Target, a DUF695 domain-containing protein from Hymenobacteraceae: MAQSSNLAHLKALLTEEDTWTMAEGESSGTPFFLRFRPHLQDFVNTQQYTKRLIILWNYTSEDDYLFPTPEDADVMADVEEKLIEKLEEEAQTVLAFVYTGQDRREWHWYTTDVAAAQEQLNEALHQFDQLPLELTVEEDADWDQYLSILESMEDAEDEEASEEEK
Starting binder, a nanobody (VHH) of 122 residues: QVQLQESGGGLVQAGDSLRLSCTTSGSIYVNLAMGWFRQAPGEEREFGASIRYSGSTNYADSVKGRFTISRDNAKNTVYLQMNSLKAEDTAVYYCAAGIIIVRRKSLEPLYWGQGTQVTVSS

Here is the predicted structure of the unmutated complex.
Amino acid sequence: MAQSSNLAHLKALLTEEDTWTMAEGESSGTPFFLRFRPHLQDFVNTQQYTKRLIILWNYTSEDDYLFPTPEDADVMADVEEKLIEKLEEEAQTVLAFVYTGQDRREWHWYTTDVAAAQEQLNEALHQFDQLPLELTVEEDADWDQYLSILESMEDAEDEEASEEEK
Amino acid sequence: QVQLQESGGGLVQAGDSLRLSCTTSGSIYVNLAMGWFRQAPGEEREFGASIRYSGSTNYADSVKGRFTISRDNAKNTVYLQMNSLKAEDTAVYYCAAGIIIVRRKSLEPLYWGQGTQVTVSS
């Protein structure tokens, strides 16, 4: 449960102290990339953000790398901006990472209240034509998926440091 | 305001088939999963079937093989085809729209219809 001062801190992490990192990978022989916020430990520590809300966009790629077309990518950027504006009000829901590859984009949010998040999501999207977005949820109270991304990045950095020492 | 309206309920004989429909109206800007629940007299409302926007389906064991859920996304309509009906299928059938919990493959309803009565006589 957040107090007013704790809430102000959480909100600052999403605004003036916000940062994003990108990583690339490969799955089943095709590339993907992750964009993620590496600094969300204080959200994990509240134990209030127990549901991972997943917004899925299944797109049709026009290349061998299976990434979105420029037109789709532009719409996705506009959608993401509006969703962040609306869903992150009062730090109720926070975007943790975004997966792109293999004909899909997944926005992964952690939320304190799925029903409230869905209402805010619907309000945010009313200005767009109907989009091929689907909503699912996972119980992820320990933030296992988010933390596994951070561990993967730390492991890669440690390997690079060890090679430089040799 | 999202509203769900069921139709197609009624009185049928055991062994008959019946098709329920549910149409979604109102401003829906994110595509939800749809499903059917039922409530027999004196019992709790129970899950029957669900279908994701993508078309993936899930069924309760009690109806698997006899009931088929389908959807027409262009018409915002979901259907429940009920075959080989039994007296124990007598219930109020509720349409629901909501979010799939992926690991459990269960539908978490956010919106409900008013319900339609299905009565199966011997």

Residues in both chains are numbered sequentially along the sequences shown, not by an antibody scheme. Both the complexes and the binding outcomes described here are computed from models; none has been measured.

The site on the target combines a helix (V114, Q118, L121, N122, L125), the loop that follows it (H126 to P132) and a strand running from L133 to E139. A second strand region contributes K51, R52, I54 and N58. The surface is greasy around V114, L125, L133, L135 and V137, and acidic at E134, E138 and E139.

The starting nanobody meets this surface with all three CDRs. In CDR1, the backbones of S27 and Y29 hydrogen-bond to target N122, while N31 bonds to Q130 and to the backbone of L131 and L133. In CDR2, R52 forms a salt bridge with E134, against which Y53 also rests. In CDR3, the backbones of I100 and V102 pair with that of V137, R103 and R104 face E138 and E139, and Y111 reaches Q118. This design is the first reference.

Trial 1: Y111F

The edit is Y111F, near the end of CDR3. In the reference, the binder's Y111 hydrogen-bonds to Q118 on the target helix. Following Y111F, the complex with the target is predicted to be less stable, and the reference stands. The model does not settle on a position for F111. Phenylalanine keeps the aromatic ring but has no hydroxyl, so the loss of the bond to Q118 is the probable reason.

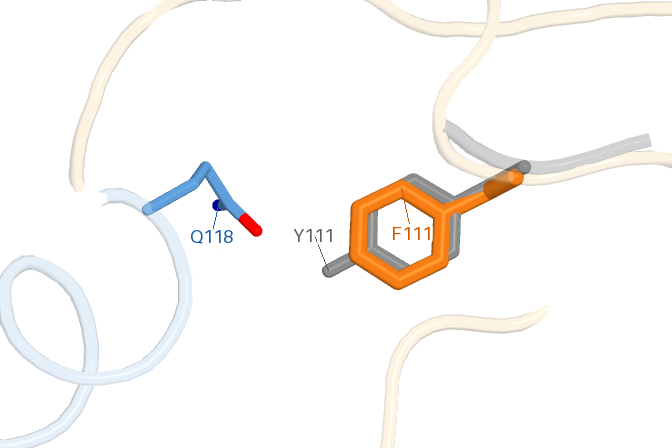
Close-up of Y111F, with the old side chain in gray, the new one in orange and target residue Q118 in blue. Each close-up shows one of several predicted models, with close polar atoms joined by dashes; the text counts only contacts that most of the models share.

Trial 2: Y111Q

The same binder position now takes a polar, non-aromatic residue, Y111Q, again in place of the tyrosine that bonds to Q118. From what the model says, Y111Q likely diminishes binding, and the reference is retained. The placement of Q111 is uncertain. Glutamine can hydrogen-bond but lacks a ring; read beside Y111F, this suggests that the position uses both the ring and the hydroxyl of tyrosine.

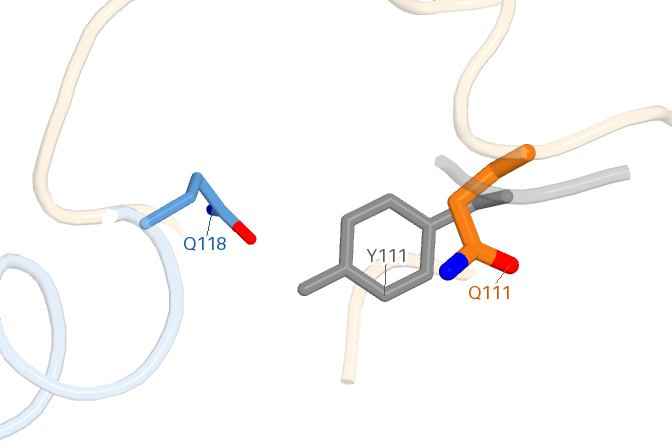
Close-up of Y111Q beside target residue Q118.

Trial 3: V102R

The edit is V102R, in the middle of CDR3. The binder's V102 lies against target T136, and its backbone pairs with that of V137. Following V102R, binding to the target is predicted to be enhanced, and the edit is carried into the reference. R102 keeps the backbone pairing, packs on I54, T136 and E138, hydrogen-bonds to T136 and forms a salt bridge with target E106. R103 gives up its packing on E138. A long, positively charged side chain plausibly suits this acidic edge better than a small greasy one.

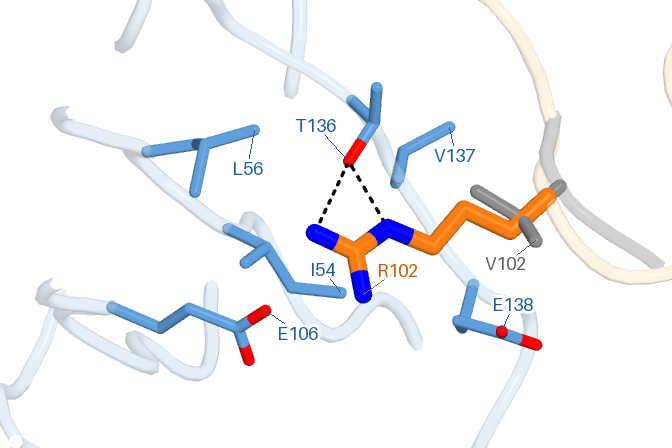
Close-up of V102R among target residues I54, L56, E106, T136, V137 and E138.

Trial 4: S27Y and N31Q

Two CDR1 edits come together, S27Y and N31Q. The backbone of S27 hydrogen-bonds to N122; N31 bonds to Q130 and to the backbone of L131 and L133, and its own backbone pairs with L133. In our computational screen, the pair is predicted to weaken binding severely, so the reference is unchanged. Neither new side chain has a dependable position. Both are larger than the residues they replace, which may disturb a close fit, but the trial cannot divide the loss between them.

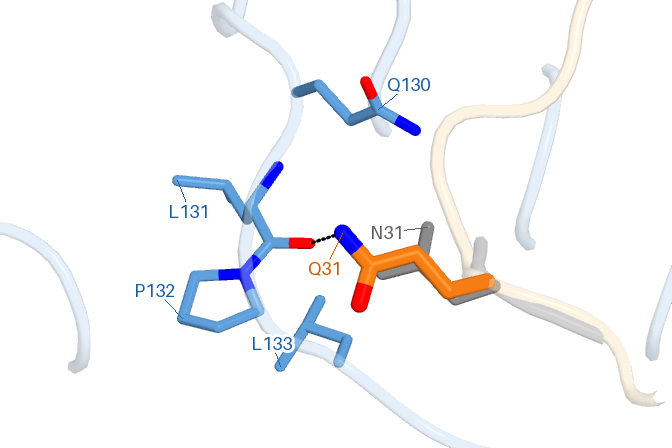
Close-up of N31Q near target residues Q130, L131, P132 and L133.

Trial 5: S27T, Y29F and Y111F

S27T and Y29F in CDR1 are joined by Y111F. Besides the contacts of S27 and Y111 with N122 and Q118, the reference has Y29 resting on N122, L125 and H126, with a backbone hydrogen bond to N122. Swapped into the reference, the three edits are predicted to impair binding to the target, and they are dropped. The new contacts are not clearly resolved. Y111F is predicted to be harmful by itself, so it may account for the result; S27T and Y29F remain unjudged.

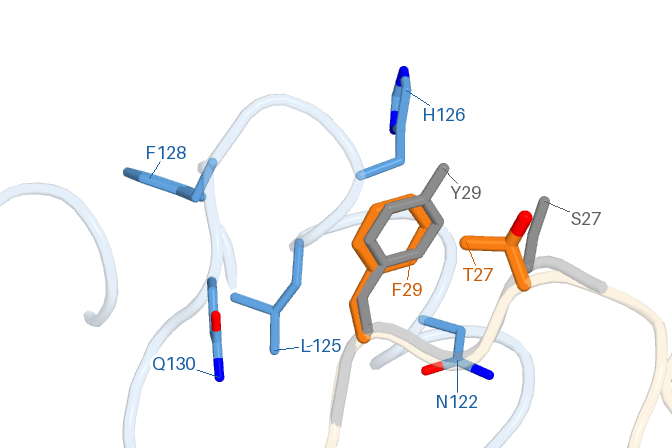
Close-up of Y29F and S27T, with target residues N122, L125, H126, F128 and Q130.

Trial 6: I28T, Y29S, N31Y and L110F

Three CDR1 edits, I28T, Y29S and N31Y, accompany L110F in CDR3. I28 only grazes N122 and Q130, Y29 and N31 hold the contacts already described, and L110 packs on A115 and Q118. Following these edits, the complex with the target is predicted to be about equally stable, so the reference stays as it is. Y31 packs on L131, L133 and L135 and bonds to the backbone of L131, and F110 packs on V114 and A115. S29 keeps only marginal contact, and S27 loses its bond to N122. Gains and losses probably offset each other.

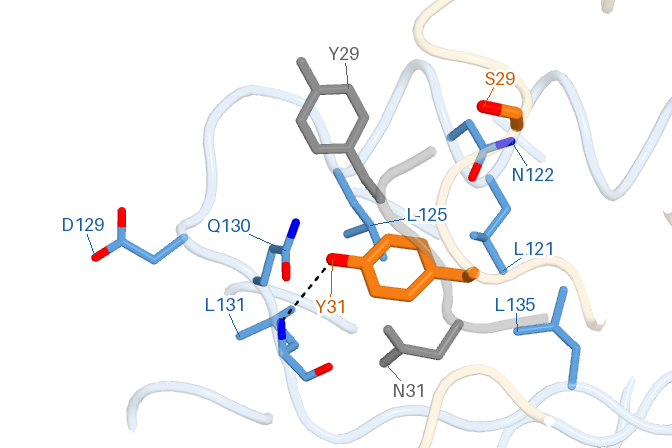
Close-up of N31Y and Y29S, with target residues L121, N122, L125, D129, Q130, L131 and L135.

Trial 7: I28V, Y29N, S54G and Y111R

The edits are I28V and Y29N in CDR1, S54G in CDR2 and Y111R in CDR3. Y29 and Y111 carry the substantial contacts here, on the N122 to H126 stretch and on Q118; I28 and S54 have only slight ones. From what the model says, this combination likely diminishes binding by a wide margin, and the reference is kept. None of the four replacements is placed with confidence. Two aromatic side chains disappear at once, a likely contributor, though the edits cannot be separated.

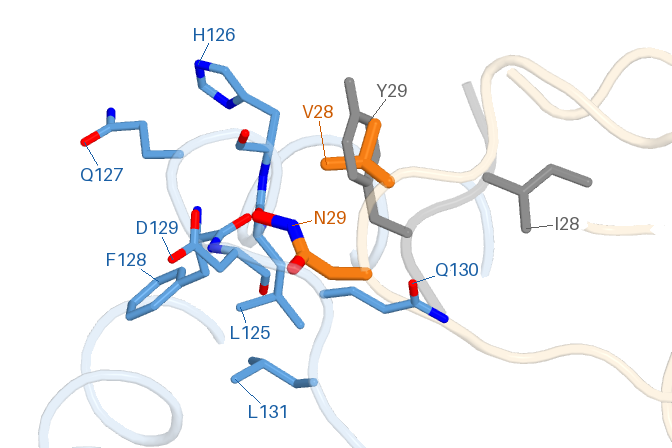
Close-up of Y29N and I28V, with target residues L125, H126, Q127, F128, D129, Q130 and L131.

Trial 8: Y53L and Y111F

Y53L, in CDR2, is paired with Y111F. The binder's Y53 lies against target E134, and Y111 bonds to Q118. Following the two edits, binding to the target is predicted to be reduced, and the reference does not change. The model leaves both new side chains unresolved. Y111F alone is already predicted to be unfavorable, so this trial says little about leucine at position 53.

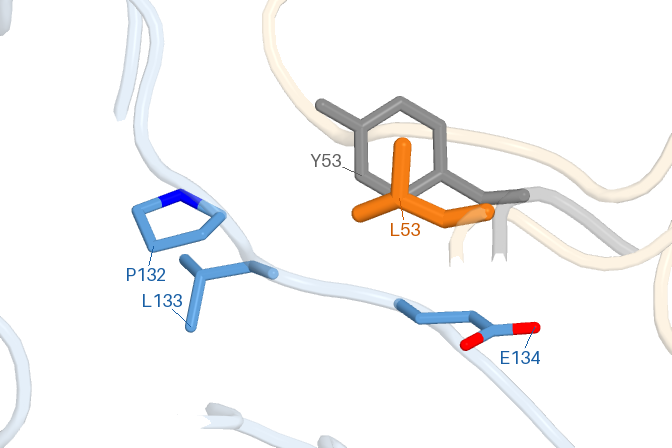
Close-up of Y53L near target residues P132, L133 and E134.

Trial 9: I101L

The edit is I101L, in CDR3, where the binder's I101 packs on target V137. In our computational screen, I101L is predicted to weaken binding, and isoleucine stays in the reference. Leucine has the same size and greasy character and differs only in where its chain branches. With no reliable position for L101, the contacts do not explain the loss.

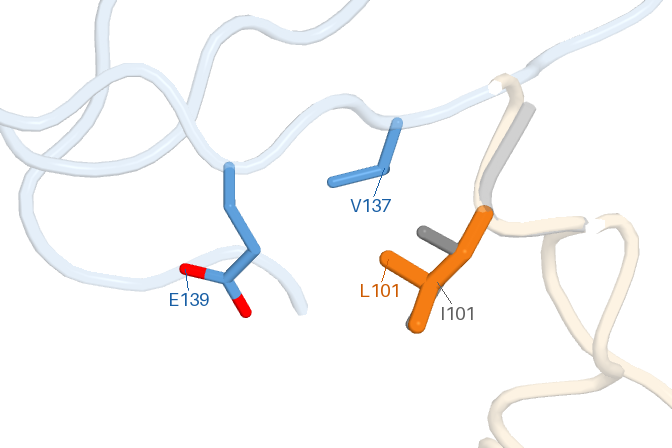
Close-up of I101L near target residues V137 and E139.

Trial 10: Y53F

Y53F removes only the hydroxyl from the CDR2 tyrosine that rests on E134. Swapped into the reference, the change is predicted to leave binding to the target essentially unaltered, so Y53 is retained. F53 packs on E134 just as tyrosine does. The hydroxyl therefore seems to contribute little at this position, in contrast to Y111.

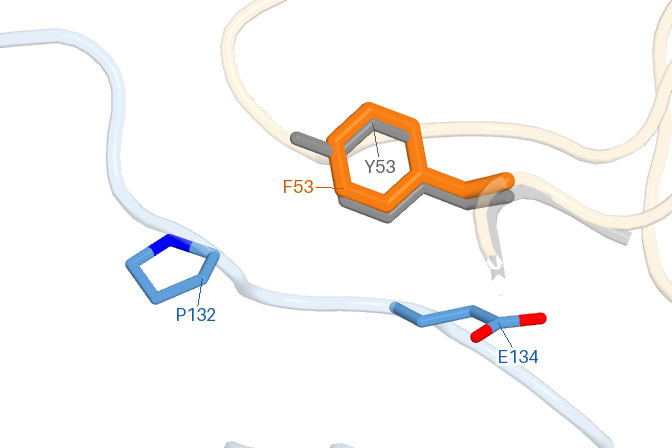
Close-up of Y53F near target residues P132 and E134.

Trial 11: Y29K, S54R, I99A and I101N

Four edits span the three loops: Y29K, S54R, I99A and I101N. Y29 covers N122, L125 and H126; S54 sits at the margin near E134; I99 packs on L135, T136 and V137; and I101 packs on V137. Following these edits, the complex with the target is predicted to be more stable, and all four enter the reference. K29 keeps the contacts of Y29 and adds a side-chain hydrogen bond to the backbone of F128. R54 packs on N58, A99 still touches the same three residues, and N101 hydrogen-bonds to E139. The added polar contacts offer a plausible reason, but no single edit can claim the gain.

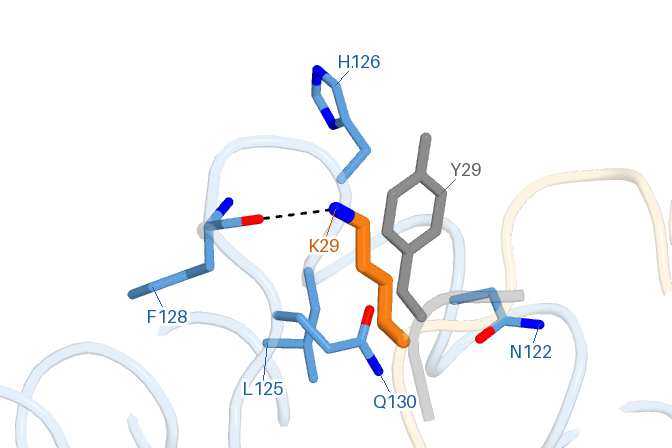
Close-up of Y29K, with target residues N122, L125, H126, F128 and Q130.

Trial 12: I28S and L110F

I28S in CDR1 is combined with L110F in CDR3. In the current reference, the backbone of I28 hydrogen-bonds to Q130, and L110 packs on A115 and Q118. From what the model says, the pair likely enhances binding, and both edits are carried forward. S28 keeps the backbone bond and adds a side-chain bond to N122; F110 packs on V114, Q118 and L135. A larger aromatic ring plausibly fills this greasy patch better, although the share of each edit is unknown. The backbone bond from S27 to N122 is lost.

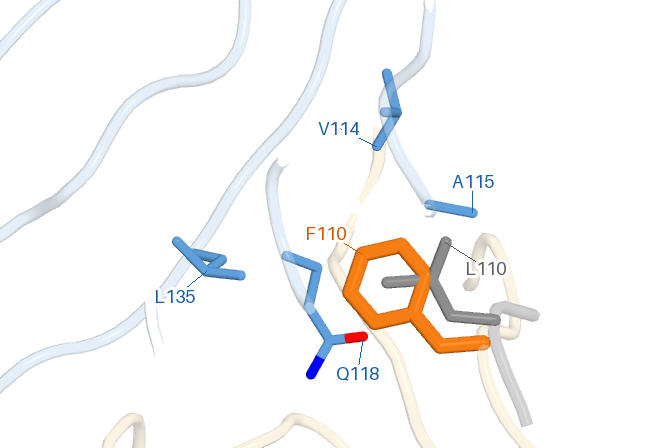
Close-up of L110F among target residues V114, A115, Q118 and L135.

Trial 13: N31H, R54W, R103E and F110L

The edits are N31H, R54W, R103E and F110L. N31 bonds to Q130 and the L131 to L133 stretch, R54 bonds to N58 and packs on N58 and E134, R103 packs on E138, and F110 covers V114, Q118 and L135. Following the four edits, binding to the target is predicted to be reduced, and the reference stands. H31 keeps most of its bonds, but W54 moves to P132, L110 loses L135, and Y111 loses its bond to Q118. E103 places a negative charge near target E138, a likely source of repulsion, though not demonstrably the main one.

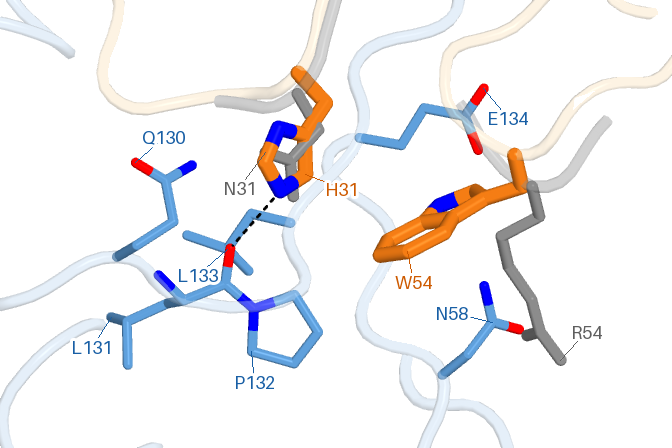
Close-up of N31H and R54W, with target residues N58, Q130, L131, P132, L133 and E134.

Trial 14: K29D and N31Q

Two CDR1 edits are made, K29D and N31Q. K29 packs on N122, L125 and H126 and bonds to the backbone of F128, while N31 bonds to Q130 and to the backbone of L131 and L133. In our computational screen, the pair is predicted to weaken binding drastically, and neither edit is kept. D29 touches only L125, and Q31 retains the backbone pairing with L133 but not the side-chain bonds. S28 also loses its bonds to N122 and Q130. The shorter aspartate cannot cover what lysine covers, which probably contributes alongside N31Q.

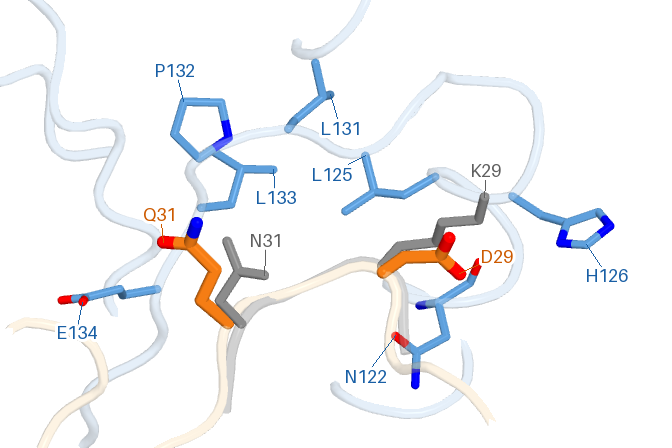
Close-up of K29D and N31Q, with target residues N122, L125, H126, L131, P132, L133 and E134.

Trial 15: R52S, S106T and E108Y

R52S in CDR2 joins S106T and E108Y in CDR3. The binder's R52 forms a salt bridge with E134, S106 has no lasting contact, and E108 packs on V137 with its negative charge close to target E139. Swapped into the reference, the three edits are predicted to boost binding to the target, and all are retained. Y108 packs on V114 and V137, R102 gains a salt bridge with E138, and R103 bonds to the backbone of E139. The salt bridge to E134 is gone, as are the bonds from S28. Replacing a like charge with an aromatic ring is a reasonable explanation, but the edits are not isolated.

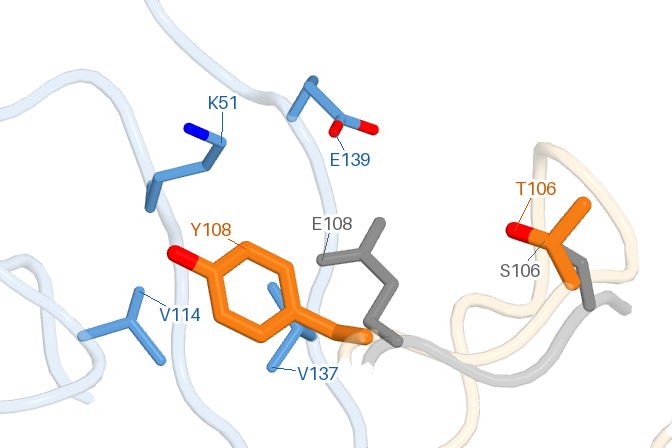
Close-up of E108Y and S106T, with target residues K51, V114, V137 and E139.

Trial 16: Y53Q, R54Y, I100L and F110M

The edits are Y53Q and R54Y in CDR2 with I100L and F110M in CDR3. Y53 packs on E134, R54 on N58 and E134, and F110 on V114, Q118 and L135; the backbone of I100 pairs with L135 and V137. Following these edits, the complex with the target is predicted to be far less stable, and the reference is kept. No replacement has a trustworthy position. Aromatic rings are lost at 53 and 110, which may matter, but the contacts cannot apportion the damage.

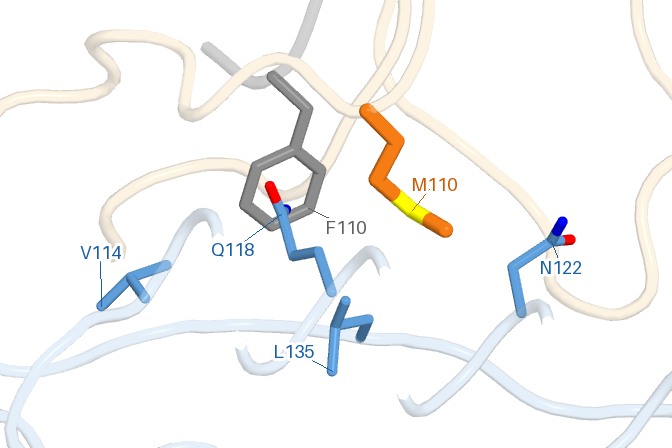
Close-up of F110M among target residues V114, Q118, N122 and L135.

Trial 17: K29S and R54Y

K29S in CDR1 is paired with R54Y in CDR2. K29 packs on N122, L125 and H126 and bonds to the backbone of H126 and F128; R54 packs on N58 and E134. From what the model says, the two edits likely diminish binding, and the reference remains. S29 still touches N122 and L125 but no longer reaches H126 or F128, as expected of a much shorter side chain. Y54 keeps E134 and loses N58, while Y53 loses E134. Either edit could be responsible.

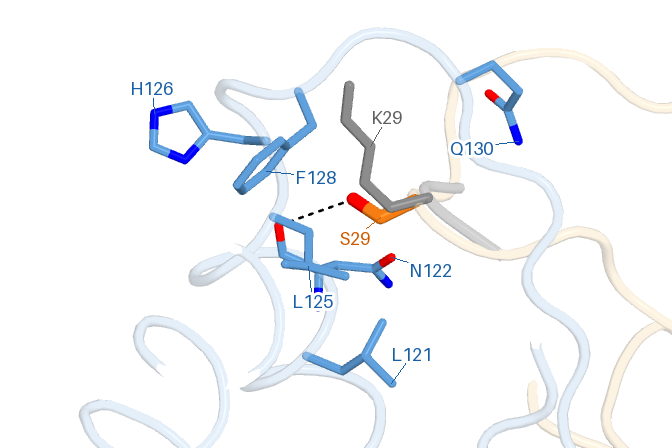
Close-up of K29S, with target residues L121, N122, L125, H126, F128 and Q130.

Trial 18: S28R, Y53F, R54Y and R103N

The edits are S28R, Y53F, R54Y and R103N. S28 has only slight contact with the target, Y53 packs on E134, R54 on N58 and E134, and R103 bonds to the backbone of E139. Following them, binding to the target is predicted to be reduced, and none is adopted. N103 keeps the bond to E139 and packs on E138 and E139, but it gives up a positive charge beside two acidic residues, a possible cause. Y54 again loses N58, and K29 no longer packs on N122. The combination hides which change matters most.

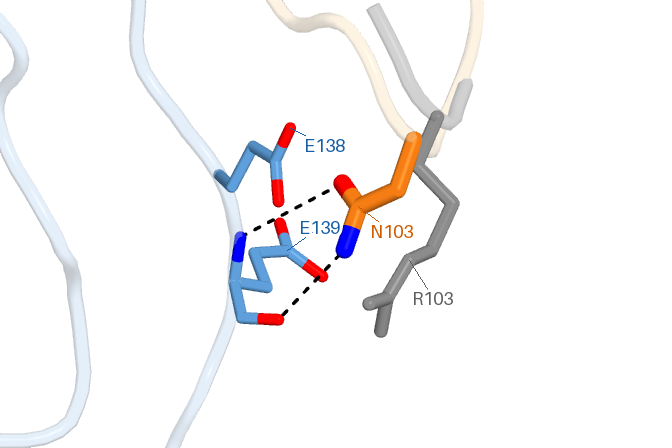
Close-up of R103N near target residues E138 and E139.

The final design

The best design overall is the reference set in trial 15. It carries I28S, Y29K, R52S, S54R, I99A, I101N, V102R, S106T, E108Y and L110F, and its predicted binding is far better than that of the starting nanobody.

Final binder: QVQLQESGGGLVQAGDSLRLSCTTSGSSKVNLAMGWFRQAPGEEREFGASISYRGSTNYADSVKGRFTISRDNAKNTVYLQMNSLKAEDTAVYYCAAGAINRRRKTLYPFYWGQGTQVTVSS

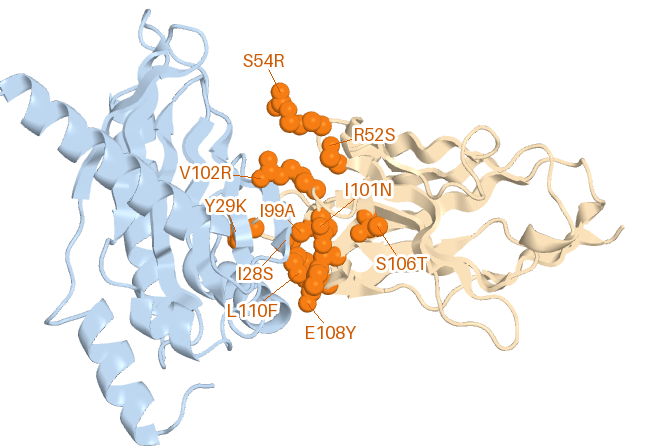
The whole final complex, with the target in pale blue, the binder in pale orange and the side chains that differ from the start as orange spheres.

What this target wants from a binder

The predictions favor a CDR3 that lies along the target strand from L135 to E139 and carries positive charge towards its acidic end. V102R is the clearest case, since it is predicted to help by itself. Arginine also seems preferable at 103, where glutamate and asparagine both appear in weaker combinations. At 101, leucine is unfavorable alone, whereas asparagine, bonded to E139, belongs to a favorable group.

Beside the helix, the predictions favor aromatic side chains. Y111 is the best supported: neither phenylalanine nor glutamine replaces it without a predicted loss. F110 is in the best design, and leucine or methionine there occurs only in weaker combinations, although L110F also appears in a trial with no net change. Y108 covers V114 and V137 in place of a glutamate near E139, but its own effect is not isolated.

In CDR1, a long, positively charged lysine at 29 reaches past N122 to the backbone of H126 and F128; serine and aspartate in its place accompany predicted losses, each alongside another edit. N31 is best left alone: glutamine and histidine appear only in weaker combinations, and tyrosine only in a neutral one. In CDR2, position 53 accepts tyrosine or phenylalanine, while R54 touches N58 and E134, and every combination that replaces it is predicted to be worse.

What the predictions advise against is negative charge facing E138 and E139, and the loss of either the ring or the hydroxyl at Y111. Most other lessons rest on edits made together, and they would need single changes to confirm them.